The target was a HEAT repeat domain-containing protein from Azospirillum argentinense: METLIRLLQTDLSAEDAAEVPAVIKDVSQDNERTAAAAVRLRGMLSKLGKPAHDVAIKVISDIASATAKKFLGL

The starting binder was a 121-residue nanobody (VHH): EVQLVESGGGLVQPGGSLRLSCAASGSTSGIFVMAWYRQAPGKGRELVAGILDTGYTFYADSVKGRFTISRDNAKNTLYLQMNSLRPEDTAVYYCAFIKITPDSLSRPTYWGQGTLVTVSS

Folding the sequences together gives this model.
């Protein structure tokens, strides 16, 4: 998970980068924050170059809850 | 600065096996992802499999159960064992090294030259 967190943080502002650990946690769990976290994560993913985006998508597909996958379009 | 050299491609019949290697040199320590991509003639480059510096592996759905990615940390070499090969696996296979630099906003990706895999009767 640390590598995924770092992969997402590289292109973000310091304020947005601070959110990444919590967003990943909420996407991997099925809780009341999961839908919002998935939408937030989709925005973060849009900022990645293709090699990093491809990797992030596959890792997220492996860890995300069913709810998060629905909102991510996975 | 990472240099990647692929090898192990060739011509193989359907159902056959090949093992690809990717020797990495240069600044390869730290946080990274190594991956295999492939590009069929006239198509875009697509992710096949990857491995994180932590050892976590992941695969494209089309190759799960047939391909196995691994890395020899001591030799700094990435492998792709390809079993049960099919004509649709025909492509140039590229090794990629995605370096993650925590003190910078850059995430350079290094590519090898590619190795051709042809699966044909």
């Amino acid at each position: 998970m640390e590598t995924l967190i770092r992969l997402l943080q590289t292109d973000l502002s310091a304020e947005d980068a601070a959110e990444v650990p919590a967003v990943i946690k909420d996407v991997s769990q099925d809780n009341e924050r999961t839908a919002a976290a998935a939408v937030r994560l989709r925005g973060m993913l849009s900022k990645l170059g293709k090699p990093a985006h491809d990797v992030a998508i596959k890792v997220i597909s492996d860890i995300a809850s069913a709810t998060a996958k629905k909102f991510l379009g996975l | 600065e990472v240099q990647l050299v692929e090898s192990g491609g060739g011509l193989v019949q359907p159902g056959g096996s090949l093992r690809l290697s990717c020797a990495a040199s240069g600044s390869t320590s730290g946080i990274f992802v190594m991956a295999w991509y492939r590009q069929a003639p006239g198509k875009g480059r697509e992710l096949v499999a990857g491995i994180l510096d932590t050892g976590y592996t992941f695969y494209a759905d089309s190759v799960k159960g047939r391909f196995t990615i691994s890395r020899d940390n001591a030799k700094n070499t990435l492998y792709l064992q390809m079993n049960s090969l099919r004509p649709e696996d025909t492509a140039v296979y590229y090794c990629a090294f995605i370096k993650i630099t925590p003190d910078s906003l850059s995430r350079p990706t290094y590519w090898g030259q590619g190795t051709l895999v042809t699966v044909s009767s």

The site was mostly helical and drew on two stretches of the target. One supplied E2, T3, R6, L7, T10 and D11. The other supplied P51, A52, D54, V55, K58, V59, D62 and I63, along with loop residues L48 and K50. Numbering is sequential along each chain and follows no antibody scheme. All structures and binding outcomes here were computed, not measured. Each step was made from, and compared with, the best design so far, called the baseline.

The first step combined Y59→F in the binder's CDR2 with I100→V in CDR3, and the call was that predicted binding went up. The starting design could not be placed reliably on the target, whereas this variant could. Its F59 made a backbone hydrogen bond to target K58, and V100 rested against target R6. A backbone bond does not explain a preference for phenylalanine, and neither replacement could be credited alone. Both entered the baseline.

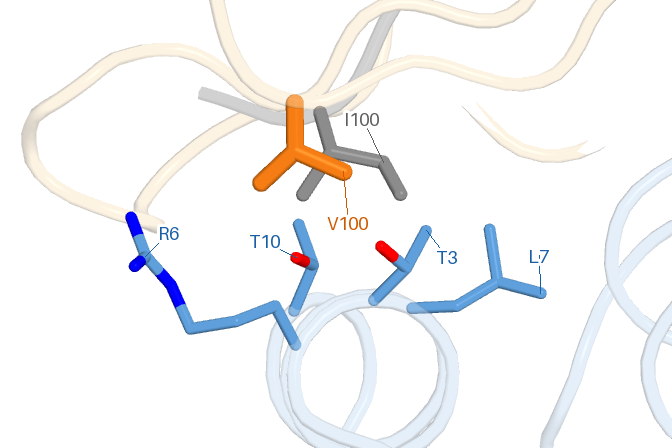
I100→V beside target T3, R6, L7 and T10, with the old side chain gray, the new one orange and target residues blue. Only one of the repeated predictions is pictured each time, with dashes for its possible hydrogen bonds; the description keeps to bonds found in a majority of the models.

Taken as a pair, I31→L in CDR1 and D53→G in CDR2 were predicted to bind about as tightly as the baseline. Binder I31 had touched target T3 and R6, while leucine reached only T3. Glycine replaced the aspartate's hydrogen bond to T3 with one through the backbone. Elsewhere, binder Y37 traded target D54 for the backbone of P51, and binder L47 and L52 gained hydrophobic contacts. Gains and losses may have cancelled, and the baseline stayed.

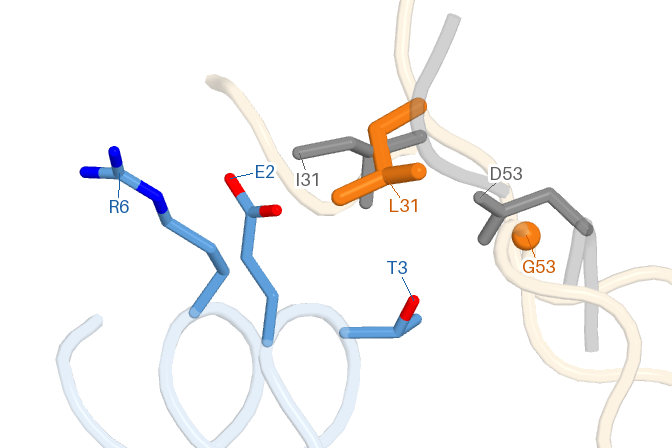
I31→L and D53→G beside target E2, T3 and R6.

Summed up briefly, the prediction for F59→Y with R107→Y was far worse. In CDR3, R107 had formed a salt bridge with target D11, hydrogen-bonded to the backbone of target L7, and lain against L7, T10 and A52. Tyrosine offers a surface for packing but no positive charge, which may be why the variant had no dependable placement. It was dropped.

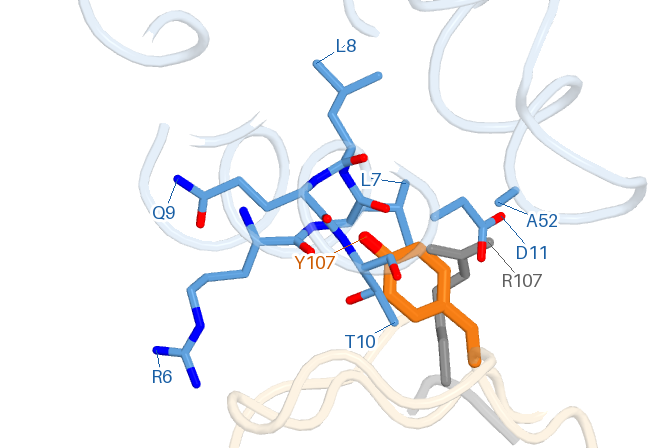
R107→Y laid onto the earlier design's pose, beside target R6 through D11 and A52.

For S106→Q with R107→F, the call was that predicted binding fell sharply. Binder S106 had only grazed target T10, so the likelier cause was again the loss of arginine, since phenylalanine can supply neither its salt bridge nor its side-chain hydrogen bond. No convincing complex emerged, and neither replacement was kept.

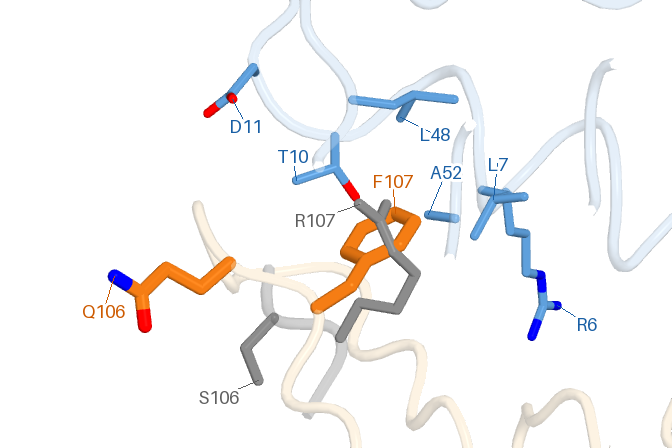
R107→F and S106→Q near target L7, T10, D11 and A52.

The variant carrying D53→I and L105→S was expected to bind far less tightly than the baseline. Binder D53 had hydrogen-bonded to target T3, and L105 had brushed target T10. After the change the binder's position was uncertain. Glycine had been tolerated at 53, so aspartate itself did not seem essential. A bulky, branched side chain may have fitted poorly there, or serine may have unsettled CDR3. The baseline stood.

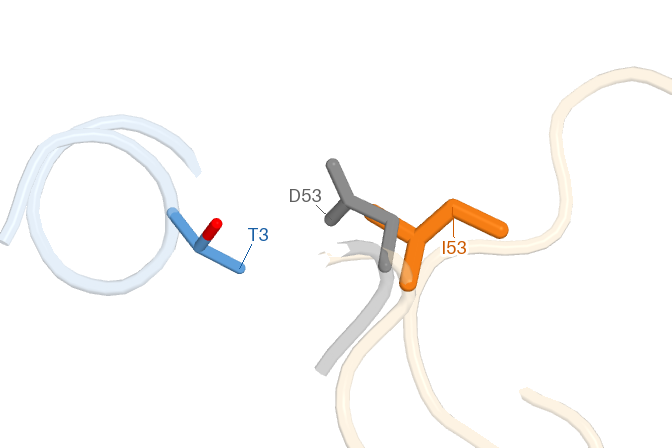
D53→I beside target T3.

In short, F59→Q with R107→Y was computed to be far worse. The binder no longer had a reliable pose. Glutamine could in principle have preserved the backbone bond from position 59 to target K58, but tyrosine could not replace the charge pairing with target D11. This rejected pair added to the case for binder R107, although the arginine had not been replaced on its own.

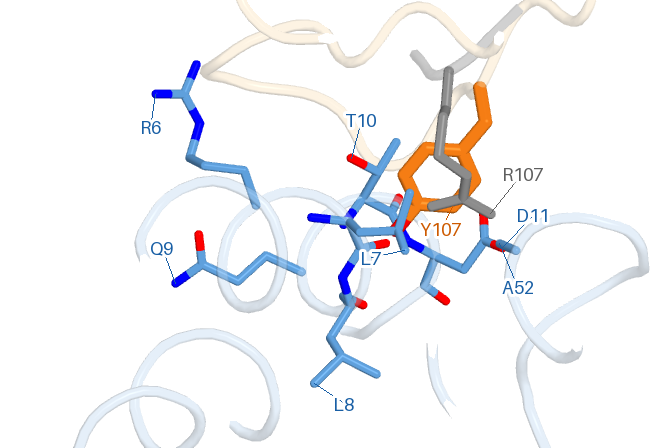
R107→Y superimposed on the earlier design's pose, near target L7, T10, D11 and A52.

The call on A96→L with V100→I, both in CDR3, was that modelled binding rose. Alanine had made no lasting contact, whereas the longer leucine reached target P51. Restoring isoleucine at 100 kept the contact with target R6 and added L7, although binder R107 stopped packing against L7. Each replacement put more hydrocarbon against a nonpolar part of the site, so either could have contributed. Both were carried forward.

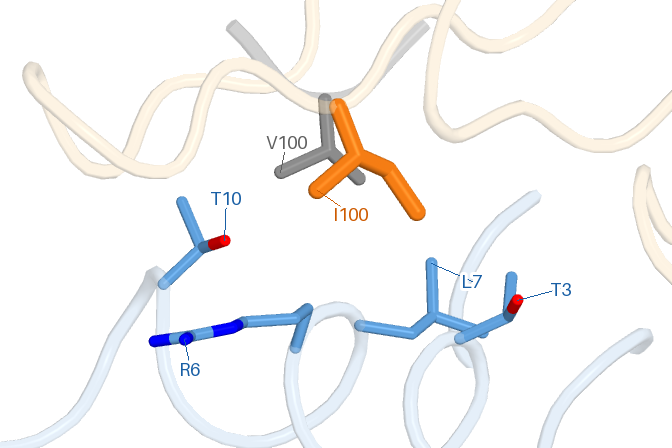
V100→I beside target T3, R6, L7 and T10.

Taken together, F59→Y and S104→L gave a variant predicted to bind about as tightly as the new baseline. Tyrosine kept the backbone bond to target K58, suggesting that either aromatic residue could serve in this setting. Binder S104 had had no stable partner, and leucine now lay against target R6 and Q9, while binder R45 lost its backbone bond to target K50. The added packing brought no net benefit, and the pair was not adopted.

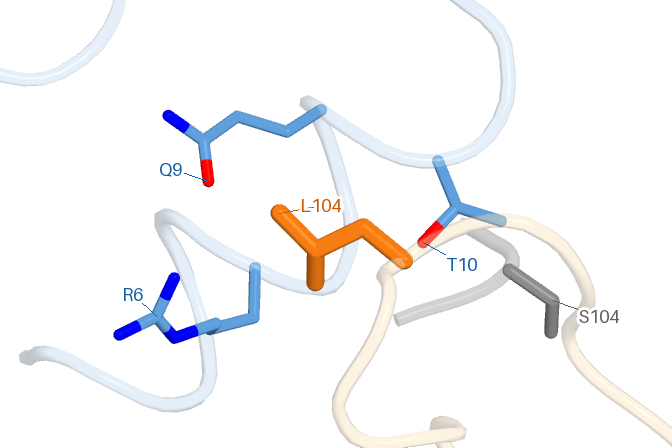
S104→L beside target R6, Q9 and T10, with the old binder laid onto the new pose.

In a word, the prediction for S104→I with T109→S was better. Binder position 104 had no persistent target contact before or after, and serine at 109 sat against target P51 as threonine had. Binder R107 regained its packing against target L7, while binder R45 lost its backbone bond to target K50. The contacts at the replaced positions did not explain the gain, though an adjustment of the CDR3 loop was possible. Both replacements joined the baseline.

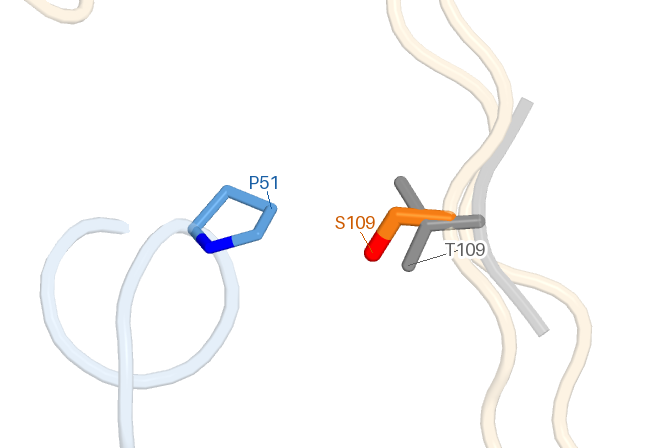
T109→S beside target P51.

For L52→S with F58→Y, both in CDR2, the call was a steep drop in predicted binding. Binder L52 had leaned on target T3, and F58 had covered target V55, K58 and V59. Serine removed hydrophobic bulk, while tyrosine brought a hydroxyl toward a largely nonpolar patch. Either change toward polarity could have cost the variant its well-defined pose, and it was set aside.

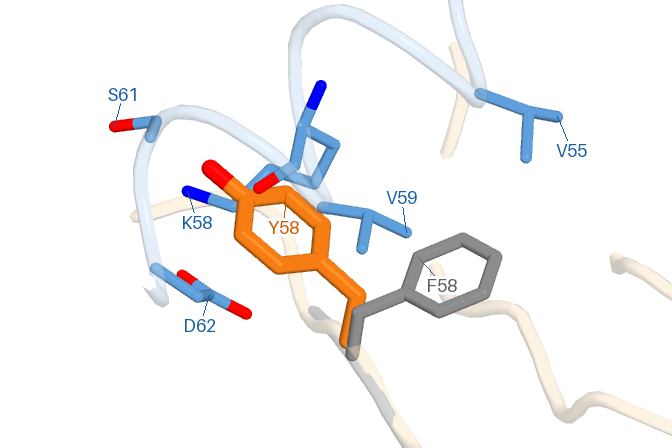
F58→Y laid onto the earlier design's pose, beside target V55, K58, V59, S61 and D62.

With I100→P and R107→Y, the binder was expected to hold the target far less tightly than the baseline did. Its I100 had packed against target R6 and L7, next to where its R107 paired with target D11. Proline shortens the side chain's reach and constrains the backbone, so this step probably weakened two neighbouring holds on the same helix. The variant could not be placed with confidence and was discarded.

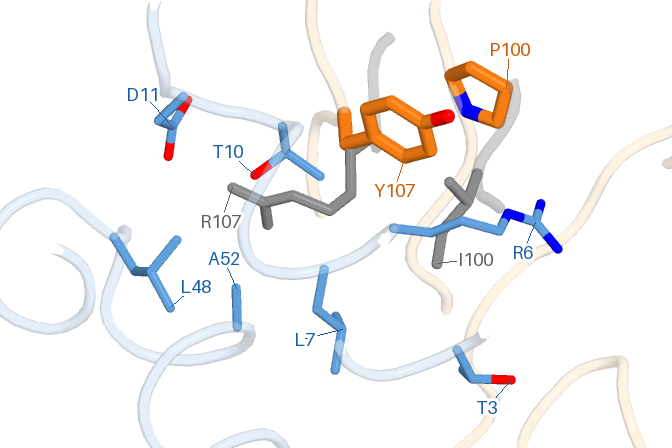
R107→Y and I100→P near target R6, L7, T10, D11 and A52.

The short verdict on L96→A with P108→Y was a far worse prediction. Alanine removed the side chain that had reached target P51, and no trustworthy pose remained. Yet an earlier baseline had docked with A96, so that loss seemed an incomplete explanation. Binder P108 had made no regular target contact, but its rigid ring may have shaped the loop beside R107. Neither replacement was retained.

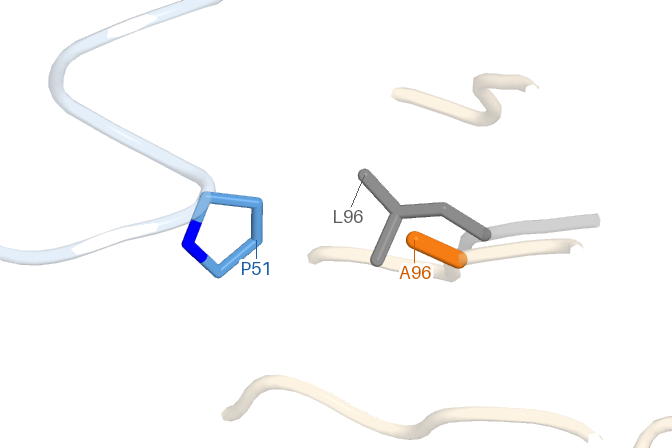
L96→A beside target P51.

The call for I31→T with L96→V was that computed binding went far down. At binder position 31, packing against target T3 gave way to a hydrogen bond and packing with target R6, while binder P102 lost its own contact with R6. Valine, one carbon shorter than leucine, did not stay in touch with target P51, and binder L47 came away from target K58. The new hydrogen bond apparently could not offset the lost packing, and the baseline held.

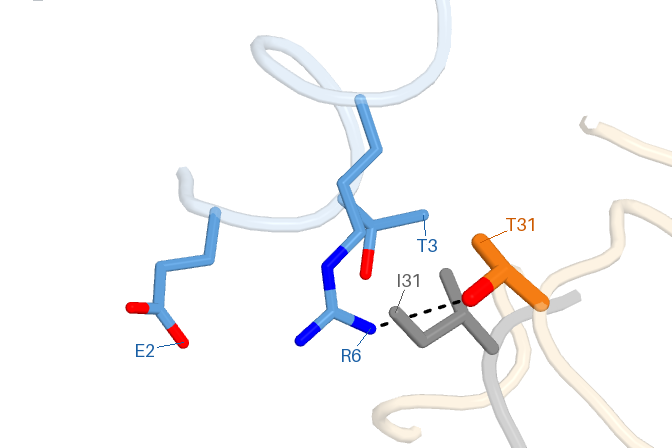
I31→T beside target E2, T3 and R6.

As a pair, F58→V and S106→Y were predicted to bind much more weakly than the baseline. Valine is hydrophobic but probably too small to span target V55, K58 and V59 as the phenyl ring had. Tyrosine also added considerable bulk where serine had only skimmed target T10. The binder's placement became unreliable, the two effects could not be separated, and the pair was dropped.

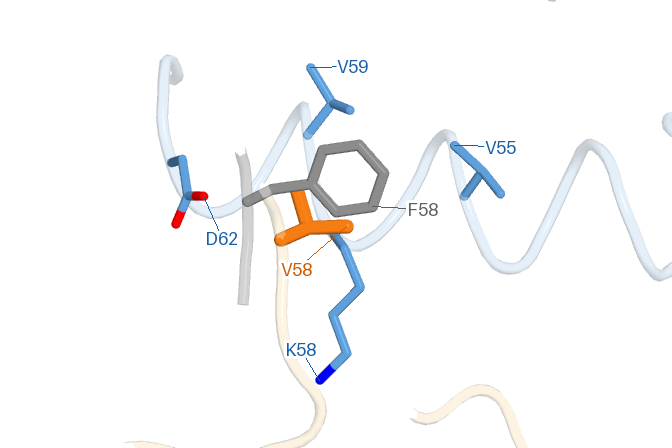
F58→V beside target V55, K58, V59 and D62.

Put briefly, L105→N with S106→F was modelled as far worse. Both binder positions lost their faint contact with target T10. Binder P102 also left target R6, which binder I31 picked up. Such modest shifts did not readily account for so large a fall, and this stretch may have mattered more for the shape of CDR3 than for direct contact. The baseline was unchanged.

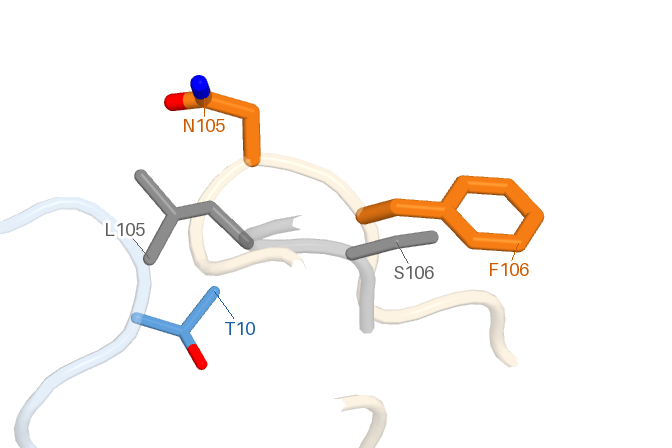
L105→N and S106→F beside target T10.

On T57→S with I100→L, the call was that predicted binding fell a long way. Binder position 57 remained at the fringe of target D62, and leucine touched target R6 and L7 as isoleucine had. Elsewhere, binder K64 lost its salt bridge to target D62 and binder S109 left target P51, despite new packing by binder I31 and Y56. These conservative replacements may have shifted how the whole binder sat, and they were not kept.

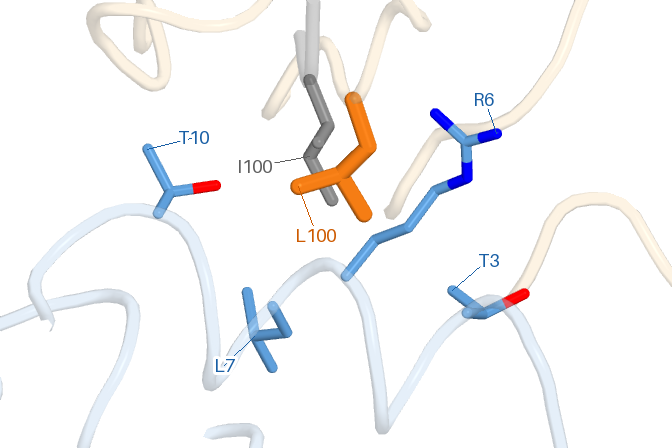
I100→L beside target T3, R6, L7 and T10.

The variant with I31→L and D53→T was expected to bind less tightly than the baseline. Leucine met target E2 and R6 instead of T3, and threonine made only a glancing contact with T3 where aspartate had formed a hydrogen bond. Binder P102 again lost target R6. Because L31 had been tolerated alongside G53, which kept a bond to T3, the missing hydrogen bond was a plausible cause. The pair was rejected.

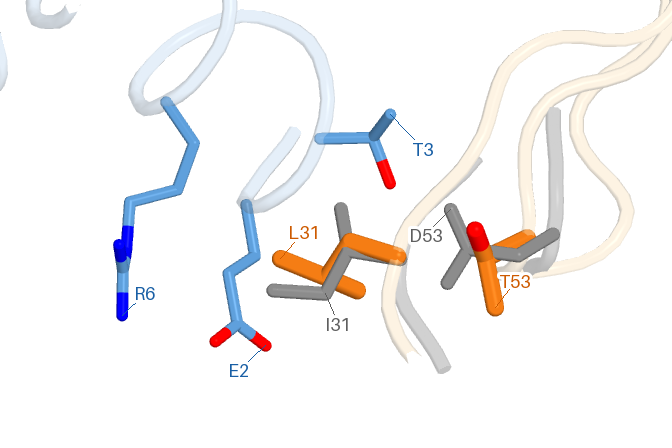
I31→L and D53→T beside target E2, T3 and R6.

The best design overall carried Y59→F, A96→L, S104→I and T109→S, with position 100 back at its original isoleucine. It had a confidently modelled interface and was predicted to bind far better than the start.

Its sequence was: EVQLVESGGGLVQPGGSLRLSCAASGSTSGIFVMAWYRQAPGKGRELVAGILDTGYTFFADSVKGRFTISRDNAKNTLYLQMNSLRPEDTAVYYCLFIKITPDILSRPSYWGQGTLVTVSS

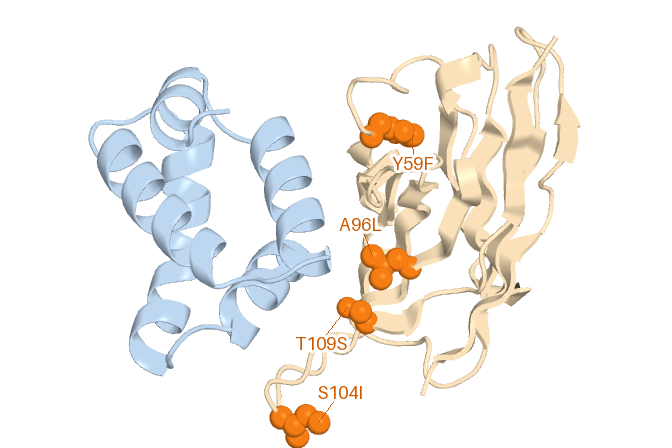
The whole final complex, with the target pale blue, the binder pale orange and side chains that differ from the start as orange spheres.

The predictions favored a binder that engaged both stretches of the site. On the first, they favored arginine at binder position 107, pairing with target D11 while lying against L7, T10 and nearby A52. Isoleucine at 100 covered target R6 and L7, supported by binder P102 on R6. Target T3 was best served by a hydrogen bond from position 53 and nonpolar packing from binder I31 and L52.

On the second stretch, they favored hydrophobic cover bordered by polar contacts. Target P51 was surrounded by binder Y37, I98, S109, W111 and a leucine at 96, long enough to reach it. Phenylalanine at binder position 58 spanned target V55, K58 and V59. Around these, binder Y37 hydrogen-bonded to target D54, binder D61 and the backbone at 59 engaged target K58, and binder Y56 and K64 engaged target D62.

Every step paired two replacements, so preferences at single positions remain inferences. With that limit, the predictions argued against aromatics at binder position 107, a smaller or more polar residue at 58, a shorter one at 96, proline or leucine at 100, and branched residues at 53. They also favored leaving binder L105, S106 and P108 alone, even though these had little or no contact with the target.